Point mutations in an antibody Fv designed against gamma-glutamylcyclotransferase

The target is gamma-glutamylcyclotransferase from a Thermoprotei archaeon: MMELLFVYGSLKRGCSGHRVLLEARAKFICNARTTEKFDVEVLGGYPAAVPSSCGVQLEGELYEVEDLSIVDYYEDVPELYERVMVEVVCRDGRRFRAWMYVAKRT

The starting Fv, numbered sequentially along each chain, is: VH: EVQLVESGGGVVQPGGSLRLSCVASGFTSNDLGTNWVRQAPGKGLEWVAFVKVFRNRKYYAESVRGRFTISRDDSKNTVFLQMDSLRPEDTAIYYCAKPIYSRVNSRNVFFIDHWGQGTLVTVSS VL: QSALTQPASVSGSPGQSITISCTGTTSGDIGSKSISWYQQHPGKAPKAIIFDNSERPSGISNRFSGSKFGNTASLTISGLQAEDEADYYCAALGPRKRTLFGGGTKVTVL

Computed backbone of the complex, before any changes:
Amino acid sequence: MMELLFVYGSLKRGCSGHRVLLEARAKFICNARTTEKFDVEVLGGYPAAVPSSCGVQLEGELYEVEDLSIVDYYEDVPELYERVMVEVVCRDGRRFRAWMYVAKRT
Amino acid sequence: EVQLVESGGGVVQPGGSLRLSCVASGFTSNDLGTNWVRQAPGKGLEWVAFVKVFRNRKYYAESVRGRFTISRDDSKNTVFLQMDSLRPEDTAIYYCAKPIYSRVNSRNVFFIDHWGQGTLVTVSS
Amino acid sequence: QSALTQPASVSGSPGQSITISCTGTTSGDIGSKSISWYQQHPGKAPKAIIFDNSERPSGISNRFSGSKFGNTASLTISGLQAEDEADYYCAALGPRKRTLFGGGTKVTVL
Repeated sequence: MMELLFVYGSLKRGCSGHRVLLEARAKFICNARTTEKFDVEVLGGYPAAVPSSCGVQLEGELYEVEDLSIVDYYEDVPELYERVMVEVVCRDGRRFRAWMYVAKRT
Repeated sequence: EVQLVESGGGVVQPGGSLRLSCVASGFTSNDLGTNWVRQAPGKGLEWVAFVKVFRNRKYYAESVRGRFTISRDDSKNTVFLQMDSLRPEDTAIYYCAKPIYSRVNSRNVFFIDHWGQGTLVTVSS
Repeated sequence: QSALTQPASVSGSPGQSITISCTGTTSGDIGSKSISWYQQHPGKAPKAIIFDNSERPSGISNRFSGSKFGNTASLTISGLQAEDEADYYCAALGPRKRTLFGGGTKVTVL
């Protein structure tokens, strides 16, 4: 079953973690933005989104992924990050419900 | 072709320290990280620590937390286990071991595939 | 105490089949987990012989087979040979990247 994944940090093209999406055989769909707002905090030296009404809509990339287990492994789900379902809007106006990794609050 | 070689074992008194090394060769890609697994004489396998390549995150068994430190040197394809405050129960053969993932029916499965031959650590008075 | 329980020993005669069980304890449910099996001869490193409950790595004889039903995984060695005398461990990937090992089973060929 194919899943949609929105990435906003190191997993983006040209960033240090993008190889994880290549290993997951992710297919690029569009450049996108979240409709919901987030702050970005540093978690272990890496950016992590936190829901925040005072934050911003995040710019990033939308991918189709057959199996998220590789990405979950690399993101340390559920100990460090969790996946949440968010709405994103492609630059072409299409709307999708997609997974996004957010910091797990303790 | 794929080889893991441990070194740094020896005899040490309780309270002492040792640093183990694991040198990897023959790997081409998809390095997930490196485990240390130990085996006390006549006993079973016990997971000790893991360092993940992505983000260099480190994980420890509770029995060694605060005493052992795992680290990586990417430039030398080497993983270290610094063992401090050693106890007699730490006596064991220490293996480094690497996981892989394999695709099975549209899902990925993670398991340890490669093991070194081990290095002996003896902690005795 | 191990999260995975194995019998301490199993024995058989040459040519027979034996089965080694691996059962999750209250601290380790394996019903949804991928189980691997390792063979270890004396003085040697462990070697993976089964992964994902029943898959064999390249080079592993089809005399080794694995299965899982509910909370119990099984390793079966058919056509038992003297070289099969070794220790066998089941394992699973647990939380926080910890590998959970069974206590091990000594196989003796009579």

All structures and binding outcomes below are computational predictions, and none has been measured.

Step 1 makes VH F110D in CDR-H3, where the phenylalanine rests against target Ser69, Ile70 and Tyr73. As modeled, the mutation appears to impair binding severely, and the starting Fv remains the working design. The variant cannot be placed reliably on the target, so its contacts are unknown. A small, charged side chain is probably a poor cover for this largely nonpolar helical surface.

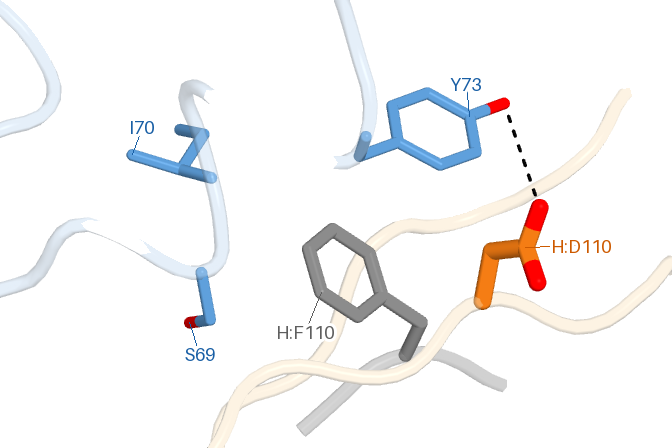
VH F110D, with the old side chain in gray, the new one in orange, and target Ser69, Ile70 and Tyr73 in blue. Throughout, dashed lines are the polar contacts of just the one model drawn; only those that persist from model to model count as bonds in the text.

Step 2, VH P99L, replaces a CDR-H3 proline that only grazes target Tyr73. Taken alone, this variant is predicted to bind more tightly than the working design, and it is carried forward. Leucine lies against Tyr73, and its longer nonpolar reach plausibly explains the gain. VH Leu32 and VH Lys52 also gain hydrogen bonds to Tyr73 while giving up contacts with target Tyr74, and VH Phe54 leaves target Gly17.

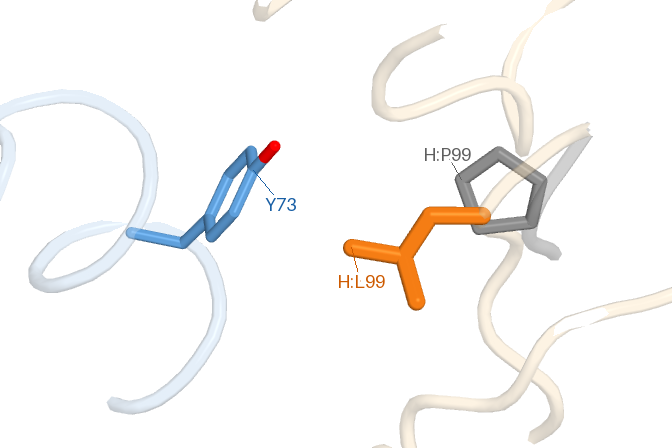
VH P99L beside target Tyr73.

Step 3 makes VH F50I in CDR-H2, where the phenylalanine has marginal contact with target Tyr73. The mutation gives a predicted affinity that is greatly improved, and it is kept. Isoleucine hardly reaches Tyr73 either, so direct contact does not explain the result. Removing the ring may let neighbors settle: VH Tyr59 now leans on target Asp76 and the VH Asn108 backbone hydrogen-bonds to target Ser69, although VH Phe54 loses touch with target Arg19.

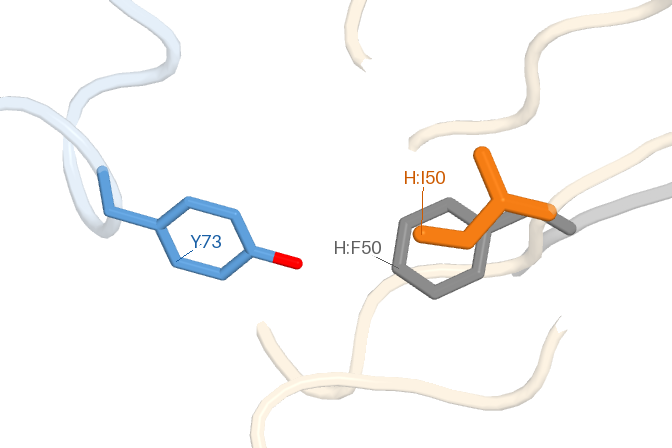
VH F50I beside target Tyr73.

Step 4, VH R57T, changes a CDR-H2 arginine that forms a salt bridge with target Asp76 and lies against target Leu80. Introduced into the working design, it produces a loss in computed binding and is dropped. Threonine only brushes Asp76, and it likely lacks both the length and the charge to engage this acidic loop.

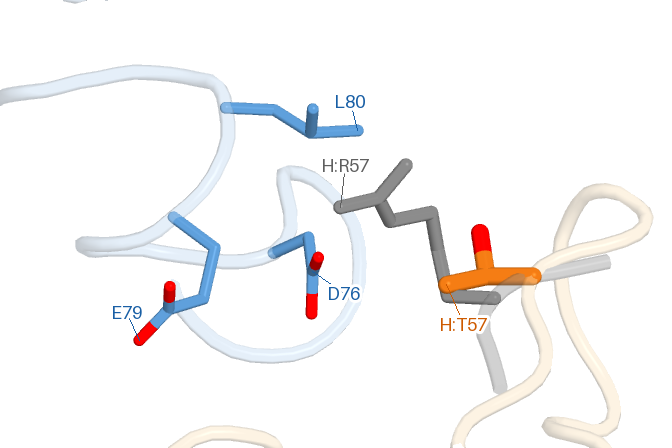
VH R57T with target Asp76, Glu79 and Leu80.

Step 5 makes VL R96K in CDR-L3, where the arginine rests on target Glu79. Predicted binding is judged about equivalent, and the working design keeps arginine. Lysine preserves the contact and adds a hydrogen bond from its backbone to Glu79, suggesting that either long, positive side chain suits this spot.

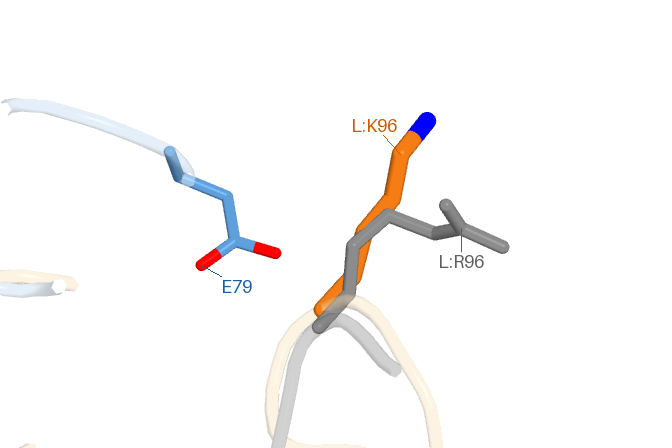
VL R96K beside target Glu79.

Step 6, VH L32F, alters a CDR-H1 leucine that sits against target Tyr73 and hydrogen-bonds to it through the backbone. In the model, this appears to impair binding sharply, and leucine stays. Phenylalanine contacts target Ile70 and Tyr73 but lacks the hydrogen bond. The ring may crowd the site, since VH Phe54 exchanges target Tyr73 for Arg19, VH Phe110 leaves target Ser69, and VL Lys97 loses its salt bridge to target Asp76.

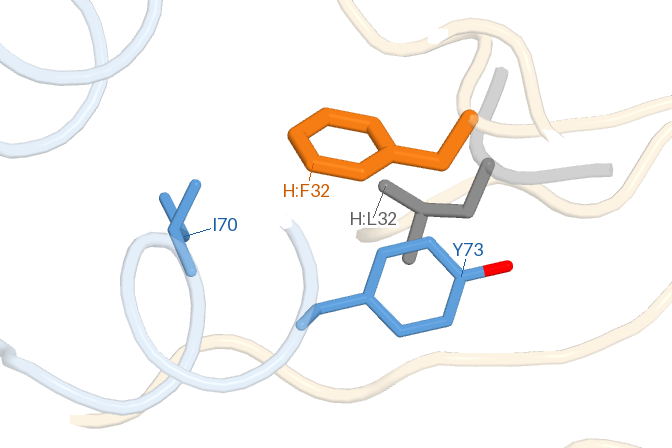
VH L32F with target Ile70 and Tyr73.

Step 7 makes VH K52Y in CDR-H2. The lysine lies against target Tyr73 and Asp76, with a hydrogen bond to the backbone of the former and a salt bridge to the latter. The variant is expected to bind far less tightly than the working design and is set aside. Tyrosine touches both residues and hydrogen-bonds to Asp76, but the salt bridge and the Tyr73 bond disappear, as does the bond from VH Asn108 to target Ser69. A neutral ring apparently cannot replace the charged amino group.

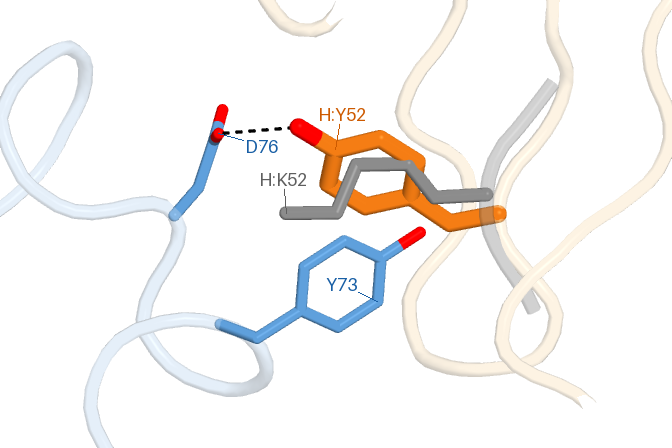
VH K52Y with target Tyr73 and Asp76.

Step 8, VH L99T, replaces the leucine that now lies against target Tyr73. The mutation gives a computed affinity that is compromised, so leucine is retained. Threonine scarcely reaches Tyr73, and VH Phe54 also loses contact with that residue. Together with the proline result, this suggests that the position needs a longer nonpolar side chain.

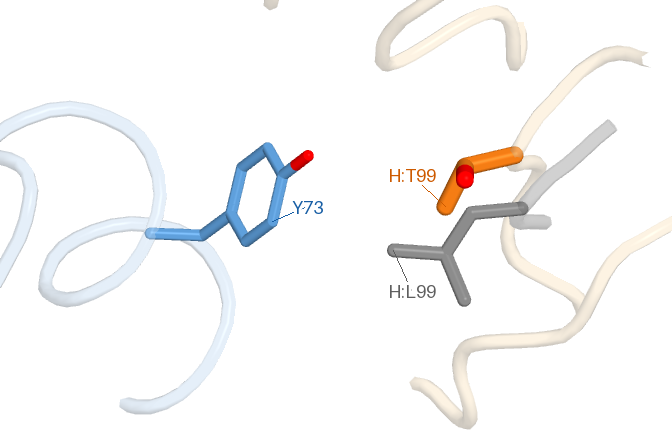
VH L99T beside target Tyr73.

Step 9 makes VH I50Y, where the isoleucine only skims target Tyr73. Introduced into the working design, it produces a large loss in predicted binding and is not kept. Tyrosine gains a hydrogen bond to Tyr73, while VH Tyr59 no longer leans on target Asp76. Both aromatic residues tried here fare much worse than isoleucine, which points to bulk as the likely problem.

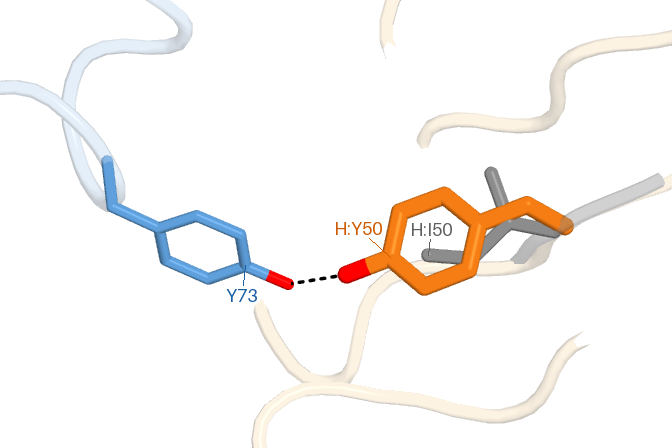
VH I50Y beside target Tyr73.

Step 10, VH R57H, returns to the arginine that pairs with target Asp76 and touches target Leu80. Its modeled binding is judged worse than that of the working design, which is unchanged. Histidine contacts both residues and hydrogen-bonds to Asp76, but neither it nor VL Lys97 forms a salt bridge there. Keeping the contacts without a dependable positive charge seems insufficient.

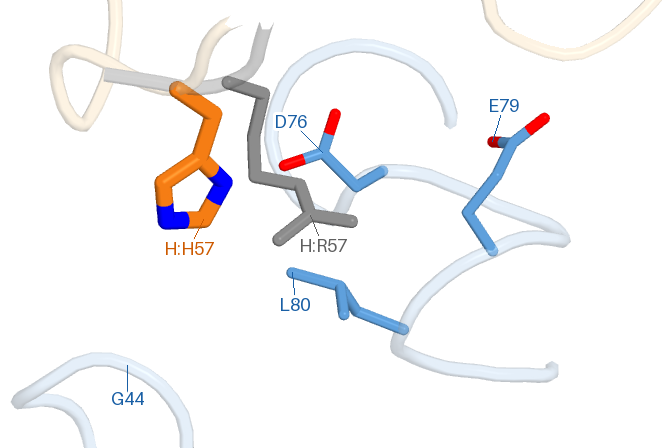
VH R57H with target Gly44, Asp76, Glu79 and Leu80.

Step 11 makes VH N108Y in CDR-H3. The asparagine hydrogen-bonds to target Asp67 through its side chain, and to target Asp67 and Ser69 through its backbone. As modeled, the mutation appears to leave binding essentially unaffected, and it is not adopted. Tyrosine keeps the backbone bonds, lies against target Ala24, Asp67 and Ile70, and hydrogen-bonds to the backbone of target Glu23. These gains may only offset the lost side-chain bond and the cost of accommodating a large ring.

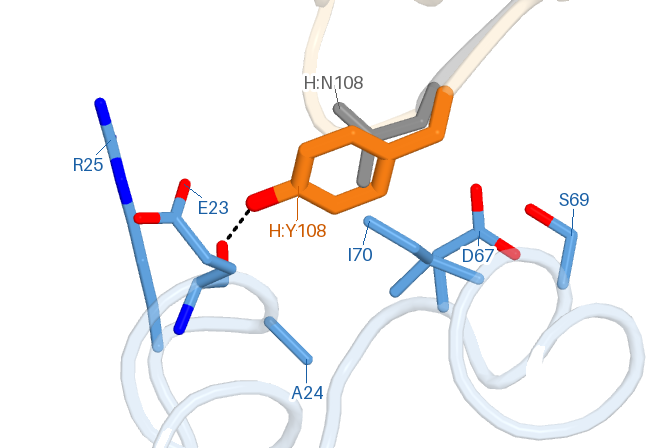
VH N108Y with target Glu23, Ala24, Arg25, Asp67, Ser69 and Ile70.

Step 12, VH R55Q, changes a CDR-H2 arginine that lies among target Tyr46, Tyr74 and Tyr81, pairs with target Glu75 and hydrogen-bonds to the Tyr74 backbone. Taken alone, the variant is predicted to bind much less tightly, and it is discarded. Glutamine retains only the hydrogen bond, probably because it lacks the charge and broad guanidinium group that suit an acidic, aromatic site. Elsewhere, VH Asn108 loses its bond to target Ser69, and VH Phe54 meets target Arg19.

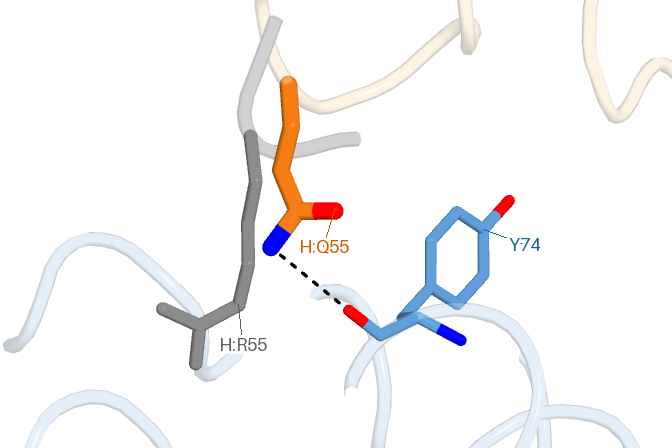
VH R55Q beside target Tyr74, with the old binder laid onto the new pose.

Step 13 makes VH F54E in CDR-H2, where the ring contacts target Val20, Tyr73 and Tyr74. The mutation gives a predicted affinity that is reduced, and phenylalanine stays. Glutamate forms a salt bridge with target Arg19 and still touches Val20 and Tyr74, but not Tyr73. VH Arg55 also fits less closely against target Glu75, and VL Lys97 loses its salt bridge to target Asp76. The new charge pair seems not to repay these losses.

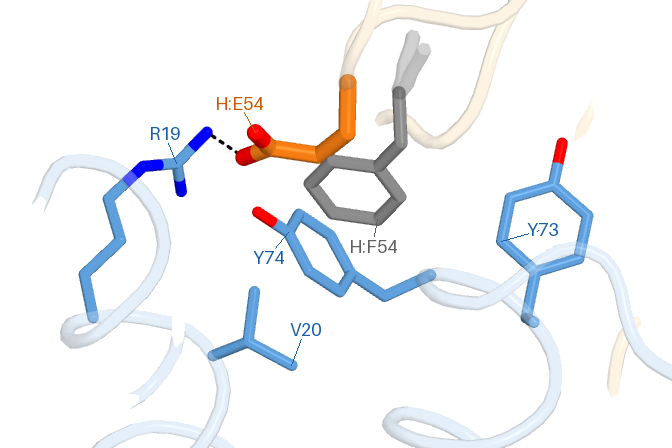
VH F54E with target Arg19, Val20, Tyr73 and Tyr74.

Step 14, VH R57S, again replaces the arginine that spans target Asp76 and Leu80. It produces a loss in modeled binding and is not carried forward. Serine hydrogen-bonds to Asp76 but offers no salt bridge or Leu80 contact. As with threonine and histidine, the missing positive charge is a likely cause.

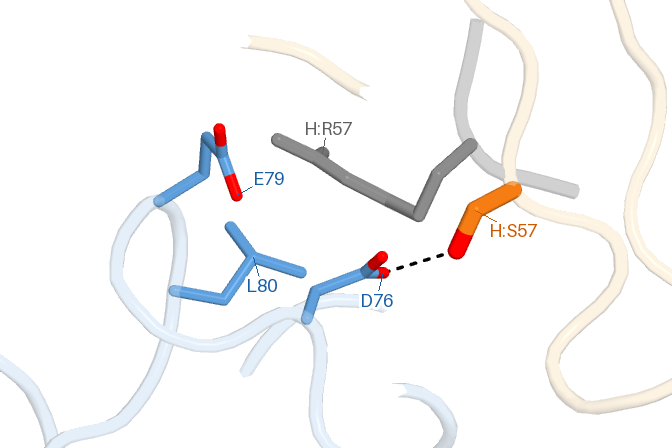
VH R57S with target Asp76, Glu79 and Leu80.

Step 15 makes VH Y101K in CDR-H3, where the tyrosine hydrogen-bonds to target Glu23 and rests on target Ile70. Against the working design, computed binding is judged far worse, and tyrosine is retained. Lysine forms a salt bridge with Glu23 and still touches Ile70, so the contacts do not explain the drop. The rigid ring may cover this surface better than a flexible, charged chain.

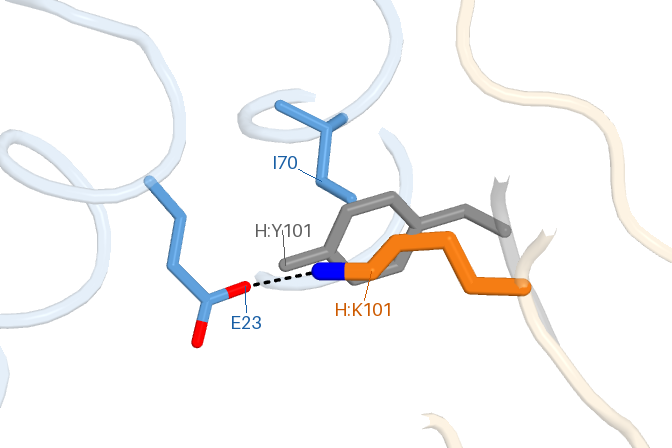
VH Y101K with target Glu23 and Ile70.

Step 16, VH K52M, replaces the lysine that bonds to the target Tyr73 backbone and pairs with target Asp76. In the model, this appears to impair binding greatly, and lysine stays. No trustworthy structure of the complex emerges. Methionine is similar in length to lysine, so this result, like that for tyrosine, suggests that the amino group is what matters.

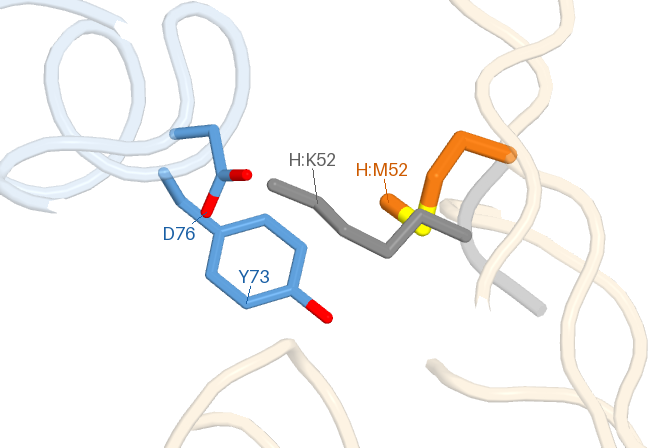
VH K52M with target Tyr73 and Asp76.

Step 17 makes VH N108L, changing the asparagine that hydrogen-bonds to target Asp67 and Ser69. The variant is predicted to bind more tightly than the working design, and it is adopted. Leucine keeps the backbone bonds and trades the side-chain bond to Asp67 for contact with target Ile70. Tyrosine also reaches Ile70 without a net benefit, so the smaller, wholly nonpolar leucine may simply fit better.

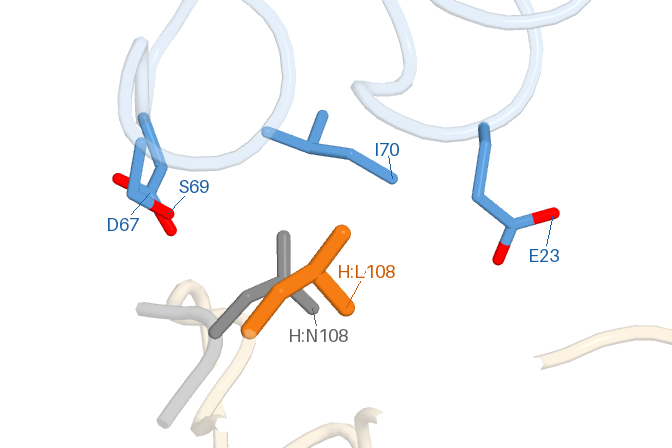
VH N108L with target Glu23, Asp67, Ser69 and Ile70.

The best design overall carries VH F50I, P99L and N108L. It has a confidently modeled interface and is predicted to bind far better than the starting Fv.

Its sequence is: VH: EVQLVESGGGVVQPGGSLRLSCVASGFTSNDLGTNWVRQAPGKGLEWVAIVKVFRNRKYYAESVRGRFTISRDDSKNTVFLQMDSLRPEDTAIYYCAKLIYSRVNSRLVFFIDHWGQGTLVTVSS VL: QSALTQPASVSGSPGQSITISCTGTTSGDIGSKSISWYQQHPGKAPKAIIFDNSERPSGISNRFSGSKFGNTASLTISGLQAEDEADYYCAALGPRKRTLFGGGTKVTVL

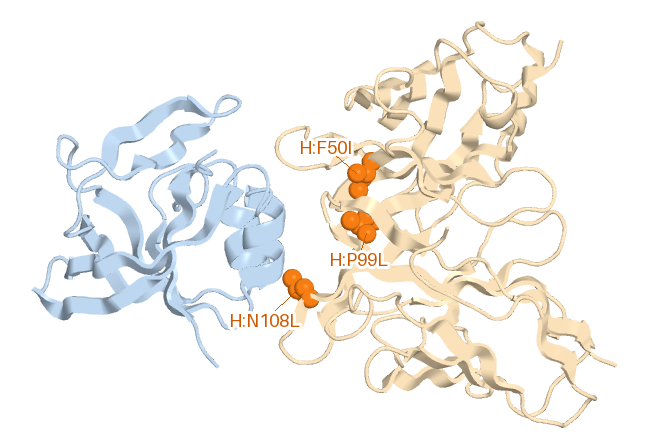
The whole final complex, with the target in pale blue, the binder in pale orange and the mutated side chains as orange spheres.

The predictions favor a binder that covers the target helix bearing Ile70, Tyr73 and Tyr74 with nonpolar side chains of suitable size. These are leucines at VH 32, 99 and 108, and aromatic rings at VH Phe54, Tyr101 and Phe110. At VH 50, on the fringe of target Tyr73, they favor isoleucine over a ring.

They also favor long, positive side chains facing the adjoining acidic loop. VH Lys52 and Arg57 pair with target Asp76, as does the unmutated VL Lys97, while VH Arg55 pairs with target Glu75 among the tyrosines. VL 96 accepts either arginine or lysine beside target Glu79.

The predictions argue against neutralizing VH 52, 55 or 57, placing rings at VH 32 or 50, shortening VH 99, or replacing the interface aromatics with charged residues. A new hydrogen bond or salt bridge does not by itself signal better predicted binding, particularly when neighboring contacts are lost with it.